# A helical minibinder against radial spoke head 14 homolog

The starting design is a 79-residue minibinder that lays two helices against radial spoke head 14 homolog from Ovalentaria. The target sequence may represent a single domain.

Target: GKHAQNNHRAPSVMDPNRAPVAFGRRAVPQLFEQLQVQDPAHKVRALTSLCDLVHEPERLYQTVTGGERLQVLLQDDDAAVRSKTCELLHLVMNHSIGRK

Starting design: SDDEEAIKELEEALEKFEESLEEYEEMEKYIEEHEDDDDDDDDDDDEEILKLIKALKKFAANYIPVLKEIVAKEKAKQQ

Structure prediction before any mutation:
């Protein structure tokens, strides 16, 4: 039918560089669970999604309060996982707290 | 080299965490010292900001020794 184009309303943009993000307050916990898988590409996509989310103060808070899991990823066997984890740590500490 | 770049990236993160921890401690102290001023309209914002600052301060304090250990291990490997 004519309505085959309805996917524009809520496009689930399946960016291959990002993990799908749950809505609401489940977003960060679900991404942390995805970090438990062994596949390095999966880990990098989850970390990339977290980098997007930590710009929001509530998501930043969730990330840092559950963030002990990031310690092991700093020493992951995969160099891309290690580098993206470090990038996330930089973003977390560069948040403009004192500015607003 | 790639190994030198990885160590540099970790050292920059460590430096940022040490700076941020000092900043968060100062911000926390400032906010707590001004809680008694009771400018009532901002009380909820101050609580949310302080809550986030405390979480970030704890996060930074926990990661500083982790980053130091990782940097030391990576430097030993690259020698």

On the binder's first helix, Lys16, Phe17, Ser20 and Tyr24 gather around target Met93. Along its second, Leu52 meets target Leu60 and Tyr61, Phe59 covers a hydrophobic patch including target Val64, Leu89 and Val92, and Tyr63, Val66 and Ile70 follow the target helix toward Gln75.

Every structure here, and every gain, loss or unchanged result, is estimated by computation rather than measured. Each step makes substitutions in the incumbent, the best binder so far.

## Along both helices

What do p.Leu10Phe, p.Val66Thr and p.Ile70Leu do together?

Prediction: The variant binds more weakly, so the starting design stays. Leu70 keeps isoleucine's partners, and Phe10 settles against target Cys86, but Thr66 only grazes target Gln71, where valine rested. Looser packing there may contribute, although the substitutions cannot be separated.

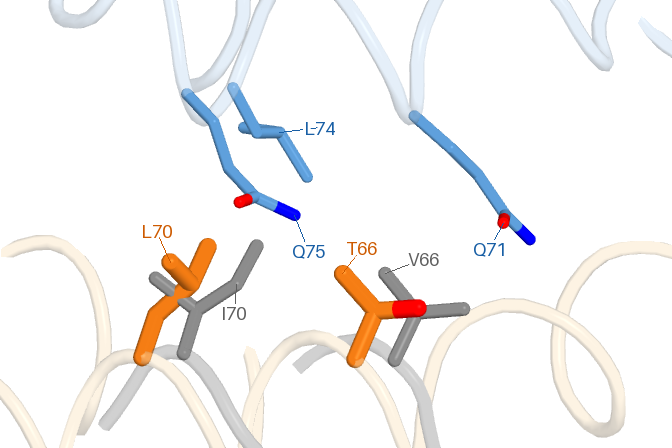
Binder p.Ile70Leu and p.Val66Thr beside target Gln71, Leu74 and Gln75, with old side chains gray, new ones orange and target residues blue. Dashes in these pictures mark polar contacts in a single prediction; the description keeps to bonds found in a majority of the models.

What about p.Ser20Arg with p.Leu52Met?

Prediction: Binding is stronger, and both are carried forward. Serine merely lay against target Met93, whereas Arg20 hydrogen-bonds to the backbone of target Met93 and His95, despite the like charge of target Arg99 nearby. Flexible Met52 keeps leucine's partners and adds target Pro57 and Ile97. Longer reach at either position could explain the gain.

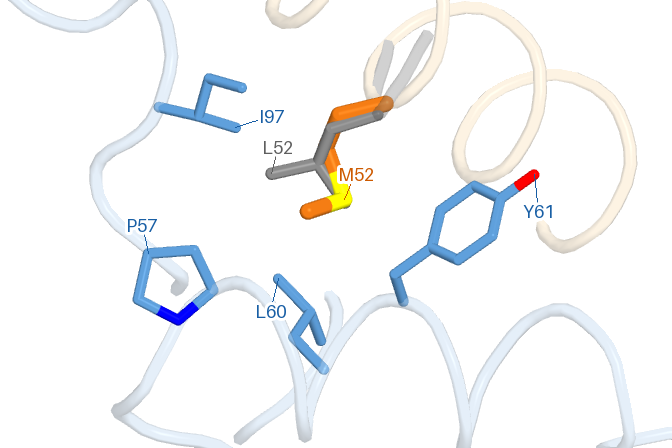
Binder p.Leu52Met among target Pro57, Leu60, Tyr61 and Ile97.

How does this incumbent respond to p.Leu56Gln, p.Phe59Trp and p.Leu67Phe?

Prediction: The set is strongly deleterious, and no reliable bound arrangement emerges. Binder Leu56 and Phe59 both met target Val64, while Leu67 brushed target Leu74 and Leu89. A polar amide and larger rings may fit this hydrophobic surface poorly.

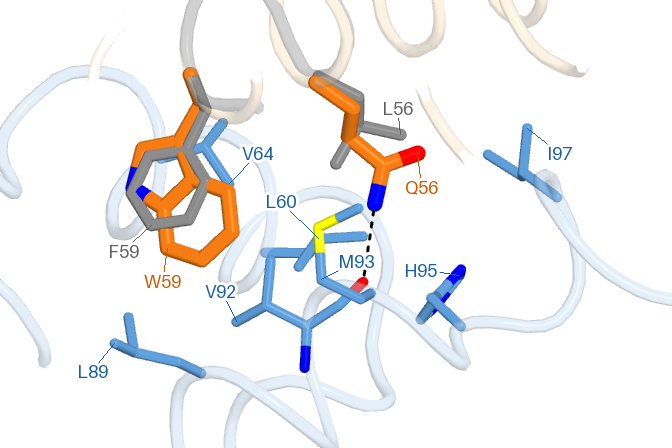
Binder p.Phe59Trp and p.Leu56Gln near target Val64, Leu89, Val92 and Met93.

What follows from p.Ala13Val, p.Phe17Thr and p.Ile70Asp?

Prediction: Binding is far weaker, and the variant cannot be placed with confidence. Ala13 touched target His90, Phe17 target Leu89 and Met93, and Ile70 target Leu74 and Gln75. Putting a carboxylate against a leucine is one plausible cost.

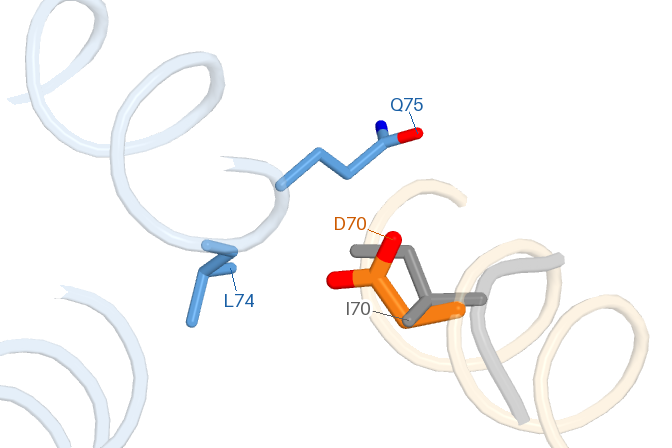
Binder p.Ile70Asp, laid onto the earlier pose, beside target Leu74 and Gln75.

## Around target Leu89 and Met93

Where do p.Arg20Tyr and p.Met52Leu lead?

Prediction: They are expected to reduce affinity sharply. Tyr20 leans on target Met93 and Asn94 without arginine's backbone hydrogen bonds, and the restored Leu52 gives up target Pro57 and Ile97. Binder Lys16 also loses its bond to target Asn94, so several losses probably add up.

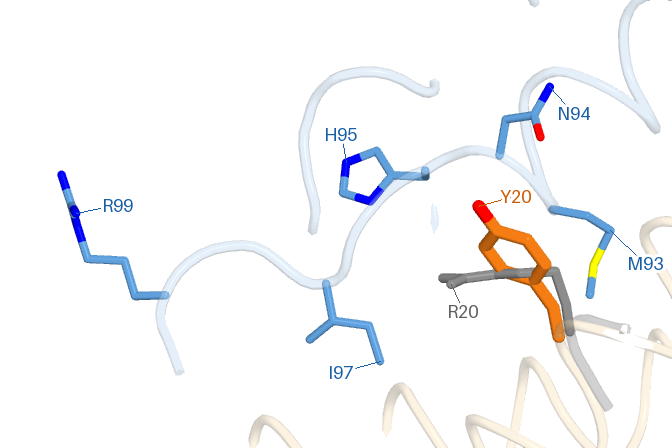
Binder p.Arg20Tyr near target Met93, Asn94 and His95.

How do p.Glu12Leu, p.Ala13Leu and p.Phe17Trp fare?

Prediction: This variant binds much more weakly. Binder positions 12 and 13 leave target His90, and although Trp17 adds target Val92, binder Phe59 and Ala60 part from target Met93. Extra bulk on one helix may unseat the other.

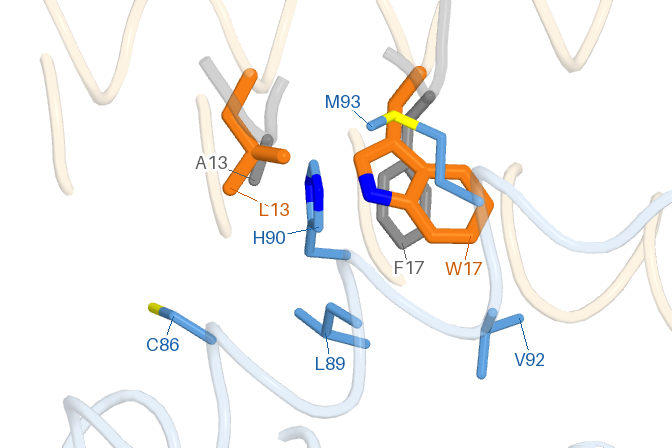
Binder p.Phe17Trp and p.Ala13Leu near target Leu89, His90, Val92 and Met93.

## From target Gln71 across to His90

What happens with p.Leu56Phe and p.Tyr63Ile?

Prediction: The pair is strongly deleterious. Phe56 reaches more hydrophobic surface than leucine, but Ile63 loses target Gly67, Leu70 and Leu89, along with tyrosine's hydrogen bonds to the target backbone. A short, branched side chain seems a poor replacement for the ring, though Phe56 may share the blame.

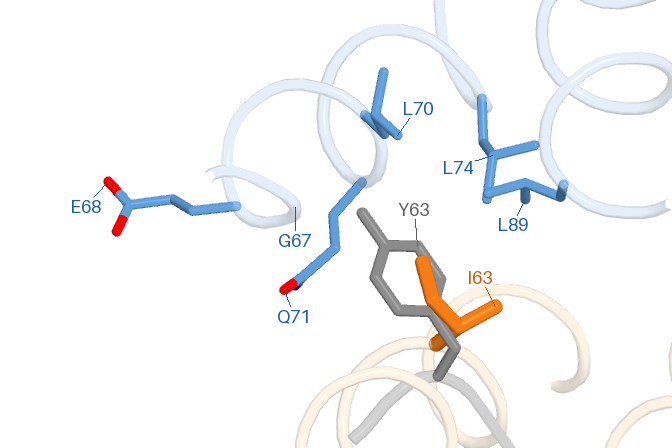
Binder p.Tyr63Ile among target Gly67, Leu70, Gln71, Leu74 and Leu89.

And two tyrosines, p.Phe17Tyr and p.Val66Tyr?

Prediction: Binding is much weaker. Tyr17 keeps phenylalanine's partners, and Tyr66 adds hydrogen bonds to target Gln71 and Gln75. Yet binder Lys16 and Phe59 come away from target Met93, suggesting that new bonds at the edge cannot repay disturbed central packing.

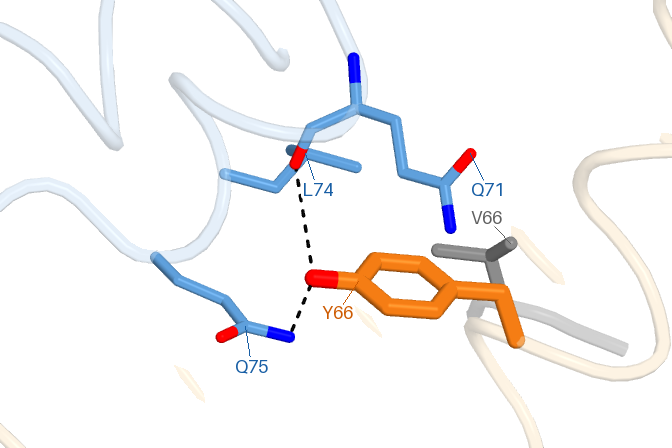
Binder p.Val66Tyr beside target Gln71, Leu74 and Gln75.

What is the effect of p.Ala6Ser, p.Lys16Phe and p.Arg20Lys?

Prediction: The step is neutral, and the incumbent stays. Binder positions 16 and 20 surrender their hydrogen bonds, but Phe16 spreads over target His90, Met93 and Asn94, Ser6 bonds to target Arg82, and binder Tyr24 bonds to the backbone of target Met93. These exchanges may cancel.

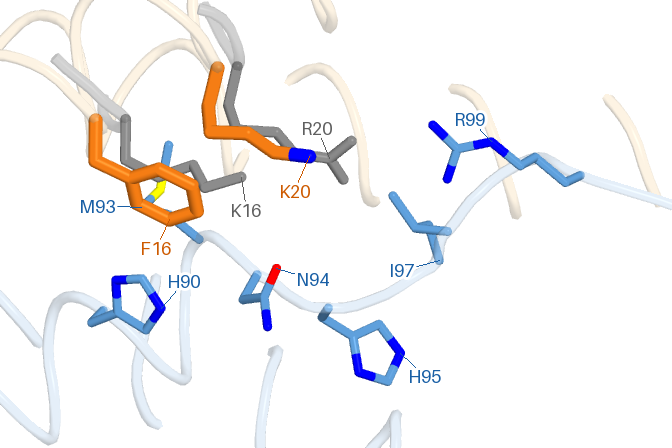
Binder p.Lys16Phe and p.Arg20Lys near target His90, Met93, Asn94 and His95.

What should we expect of p.Ala13Pro with p.Glu23Leu?

Prediction: The variant binds more weakly. Pro13 still touches target His90 but lacks alanine's backbone hydrogen bond to it, and Leu23 loses glutamate's faint contact with target Arg99. Proline may distort the helix, and removing a negative charge near arginine could also cost something.

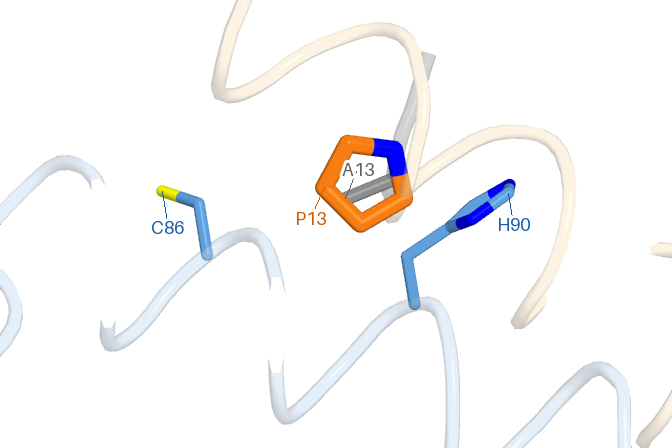
Binder p.Ala13Pro beside target Cys86 and His90.

## The stretch from target Tyr61 to Gln75

How does the interface take p.Ala55Arg and p.Phe59Met?

Prediction: A large reduction in affinity is expected, with no dependable pose to inspect. Small Ala55 sat against target Tyr61, and Phe59 spanned the central hydrophobic patch. Arginine may crowd the first site, while methionine may lack the breadth for the second.

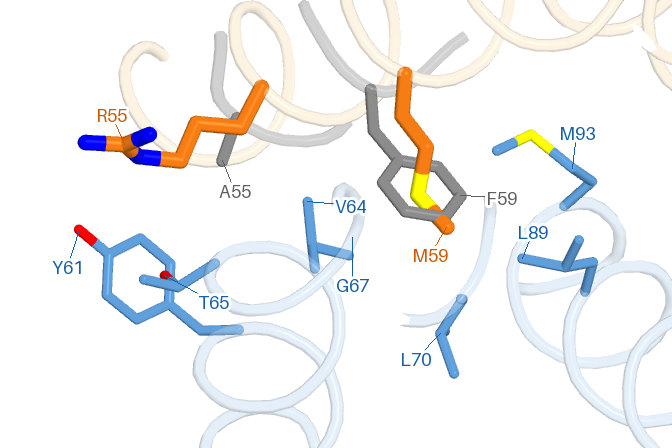
Binder p.Phe59Met and p.Ala55Arg near target Tyr61, Val64, Leu89 and Met93.

What comes of p.Ala13Val, p.Asn62Tyr and p.Lys73Ile?

Prediction: The variant binds more tightly and becomes the incumbent. Where Asn62 only skimmed target Gln71, Tyr62 hydrogen-bonds to it and lies against both it and target Glu68. Val13 retains target His90 without the backbone bond, and Ile73 stays marginal at target Gln75. Tyrosine looks the likeliest contributor, but is not tested alone.

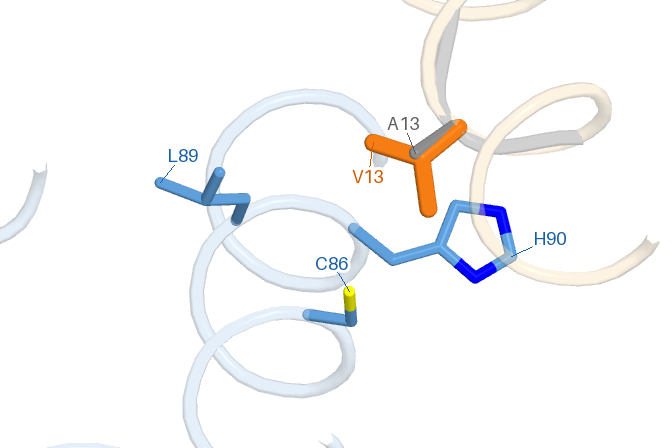
Binder p.Ala13Val beside target Cys86, Leu89 and His90.

From here, what do p.Ala55Tyr, p.Val66Ser and p.Ile73Gly bring?

Prediction: Binding is weaker. Tyr55 adds target Thr65 and Ser66 hydrogen-bonds to target Gln71, but Gly73 makes no lasting contact and binder Met52 loses target Pro57. Serine and glycine might also make the helix less stable.

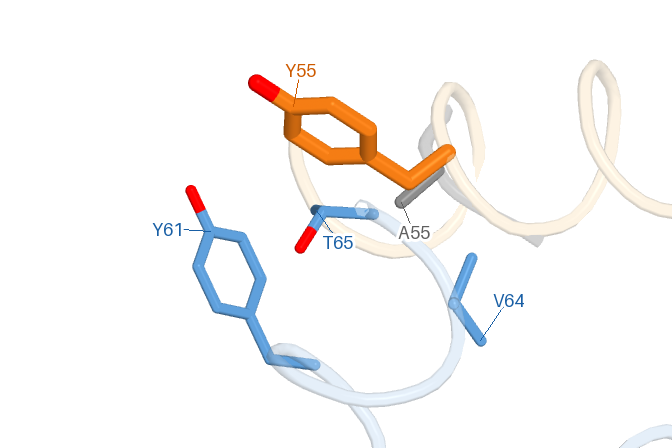
Binder p.Ala55Tyr beside target Tyr61, Val64 and Thr65.

Which way do p.Leu56Trp and p.Ile70Leu move the design?

Prediction: They are expected to reduce affinity. Leu70 preserves the old contacts, while Trp56 extends beyond target Ile97 to a broad surface including Leu60 and Tyr61. Binder Met52 loses those last two partners and target Pro57, so tryptophan may be displacing a useful neighbour.

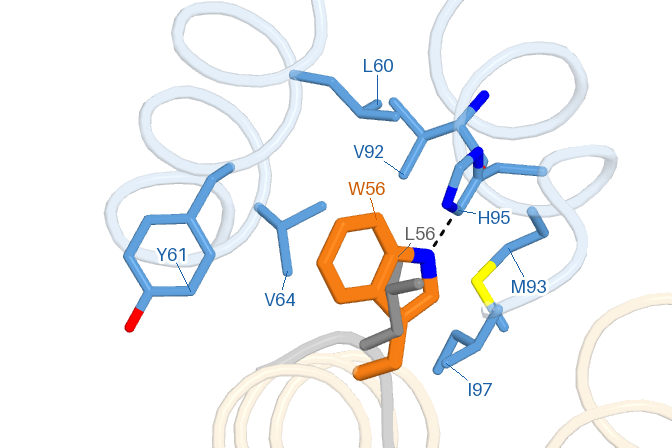
Binder p.Leu56Trp among target Leu60, Tyr61, Val64, Val92 and Ile97.

## The patches at target His90 and Leu74

What do we make of p.Ala6Ser with p.Lys16His?

Prediction: Binding is essentially unchanged, and neither is kept. His16 trades lysine's hydrogen bond to target Asn94 for bonds to the backbone of target His90 and Met93, apparently an even exchange. Ser6 scarcely reaches target Arg82.

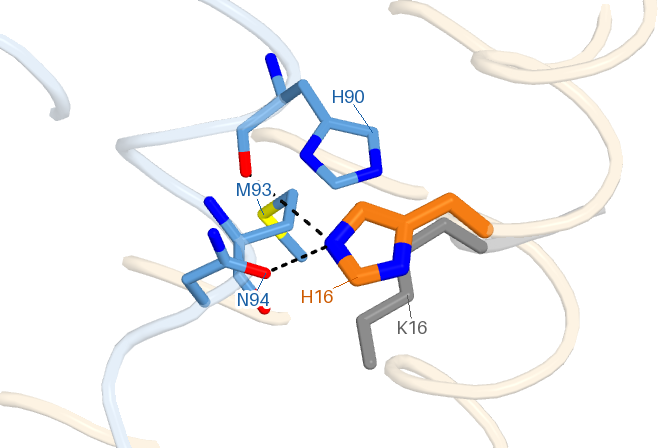
Binder p.Lys16His beside target His90, Met93 and Asn94.

How about p.Ile49Met and p.Tyr63Phe?

Prediction: The pair is neutral and is not adopted. Phe63 loses the hydrogen bonds to the target backbone yet keeps all of tyrosine's packing partners, and Met49 newly reaches target Ile97. The ring seems to matter more than its hydroxyl, unless methionine hides a loss.

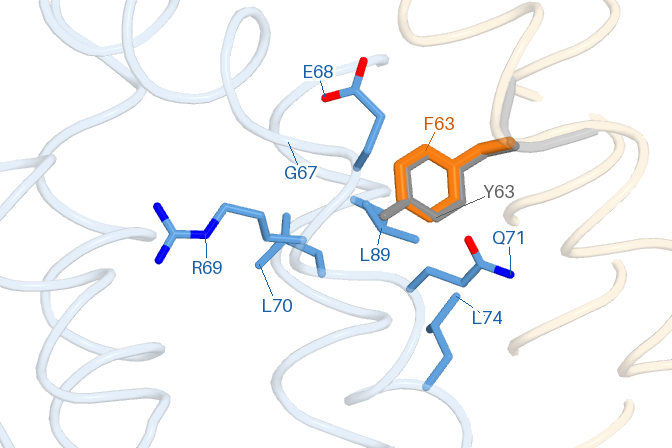
Binder p.Tyr63Phe among target Gly67, Glu68, Leu70, Gln71, Leu74 and Leu89.

What if p.Lys16His comes with p.Glu19Lys?

Prediction: Affinity stays about level, and the incumbent holds. His16 again exchanges target Asn94 for backbone bonds at target His90 and Met93. Binder position 19 stays clear of the target with either charge, which may explain the indifference.

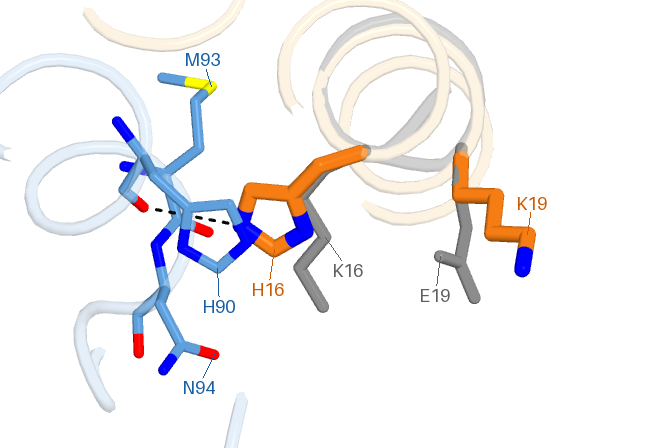
Binder p.Lys16His and p.Glu19Lys with target His90, Met93 and Asn94.

What results from combining p.Phe17Thr, p.Tyr63Phe and p.Ile70Asp?

Prediction: Binding is far weaker, with no trustworthy placement of the binder. The old side chains together covered target Leu74, Leu89 and Met93. Since Phe63 has already been tolerated, suspicion falls on Thr17 and Asp70, which also appear together in an earlier large loss.

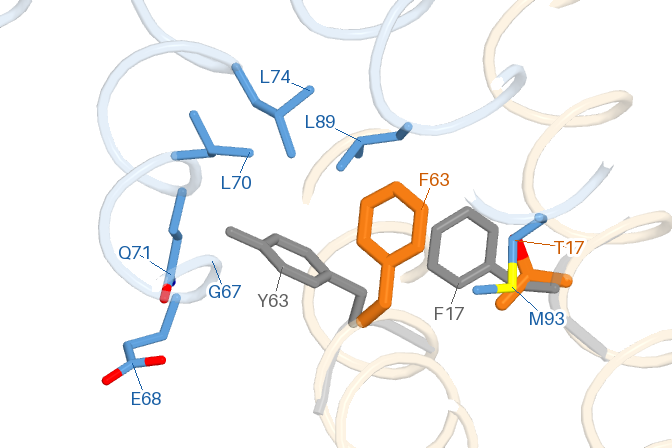
Binder p.Tyr63Phe and p.Phe17Thr, laid onto the earlier pose, near target Gln71, Leu74, Leu89 and Met93.

And p.Phe17Thr with p.Ile49Met?

Prediction: This step is neutral, leaving the incumbent in place. Thr17 loses target Leu89 but keeps Met93, binder Val13 picks up that leucine, and Met49 reaches target Ile97. Threonine can therefore be tolerated, which points to Asp70 in the two large losses involving Thr17, without isolating it.

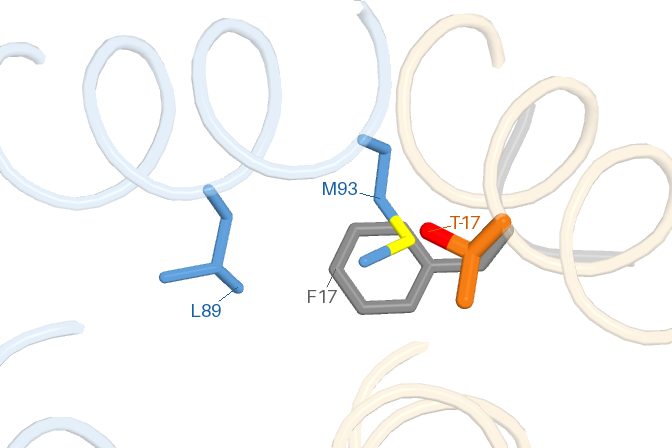
Binder p.Phe17Thr beside target Leu89 and Met93.

## The whole interface

The best design carries p.Ala13Val, p.Ser20Arg, p.Leu52Met, p.Asn62Tyr and p.Lys73Ile. It is predicted to bind more tightly than the start, with a confidently modelled interface.

Final design: SDDEEAIKELEEVLEKFEERLEEYEEMEKYIEEHEDDDDDDDDDDDEEILKMIKALKKFAAYYIPVLKEIVAIEKAKQQ

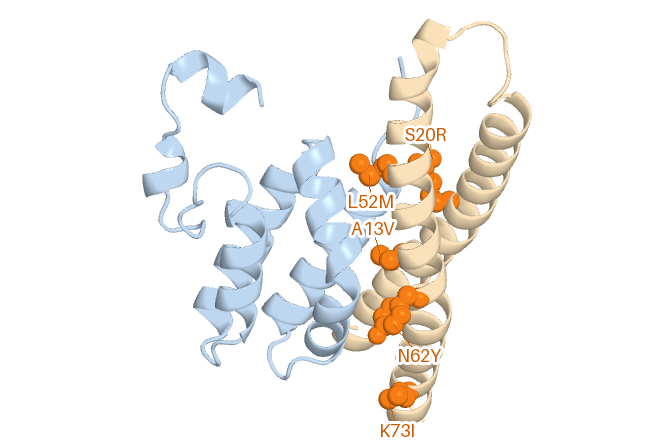
The final complex, with the target pale blue, the binder pale orange and side chains that differ from the start as orange spheres.

What does this target want? The predictions favor an aromatic centre on the binder's second helix: Phe59 over target Val64, Leu89, Val92 and Met93, and tyrosine or phenylalanine at 63 against target Leu70, Gln71 and Leu74. Modest hydrophobic side chains flank it, namely Ala55, Leu56, Val66 and Ile70. Around the edges, the favored combinations include flexible Met52 by target Pro57 and Ile97, Tyr62 on target Gln71, Val13 on target His90, and Arg20 bonding to the target backbone. Binder position 16 appears permissive, accepting lysine, histidine or phenylalanine.

The predictions disfavor combinations that put aspartate at binder position 70, proline or leucine at 13, larger rings at 17, or extra bulk at 55 and 56, as well as those that replace Phe59 or remove the ring at 63. Because the substitutions come in groups, each preference is an inference. Across them, new contacts seem to help predicted binding only when the existing central packing survives.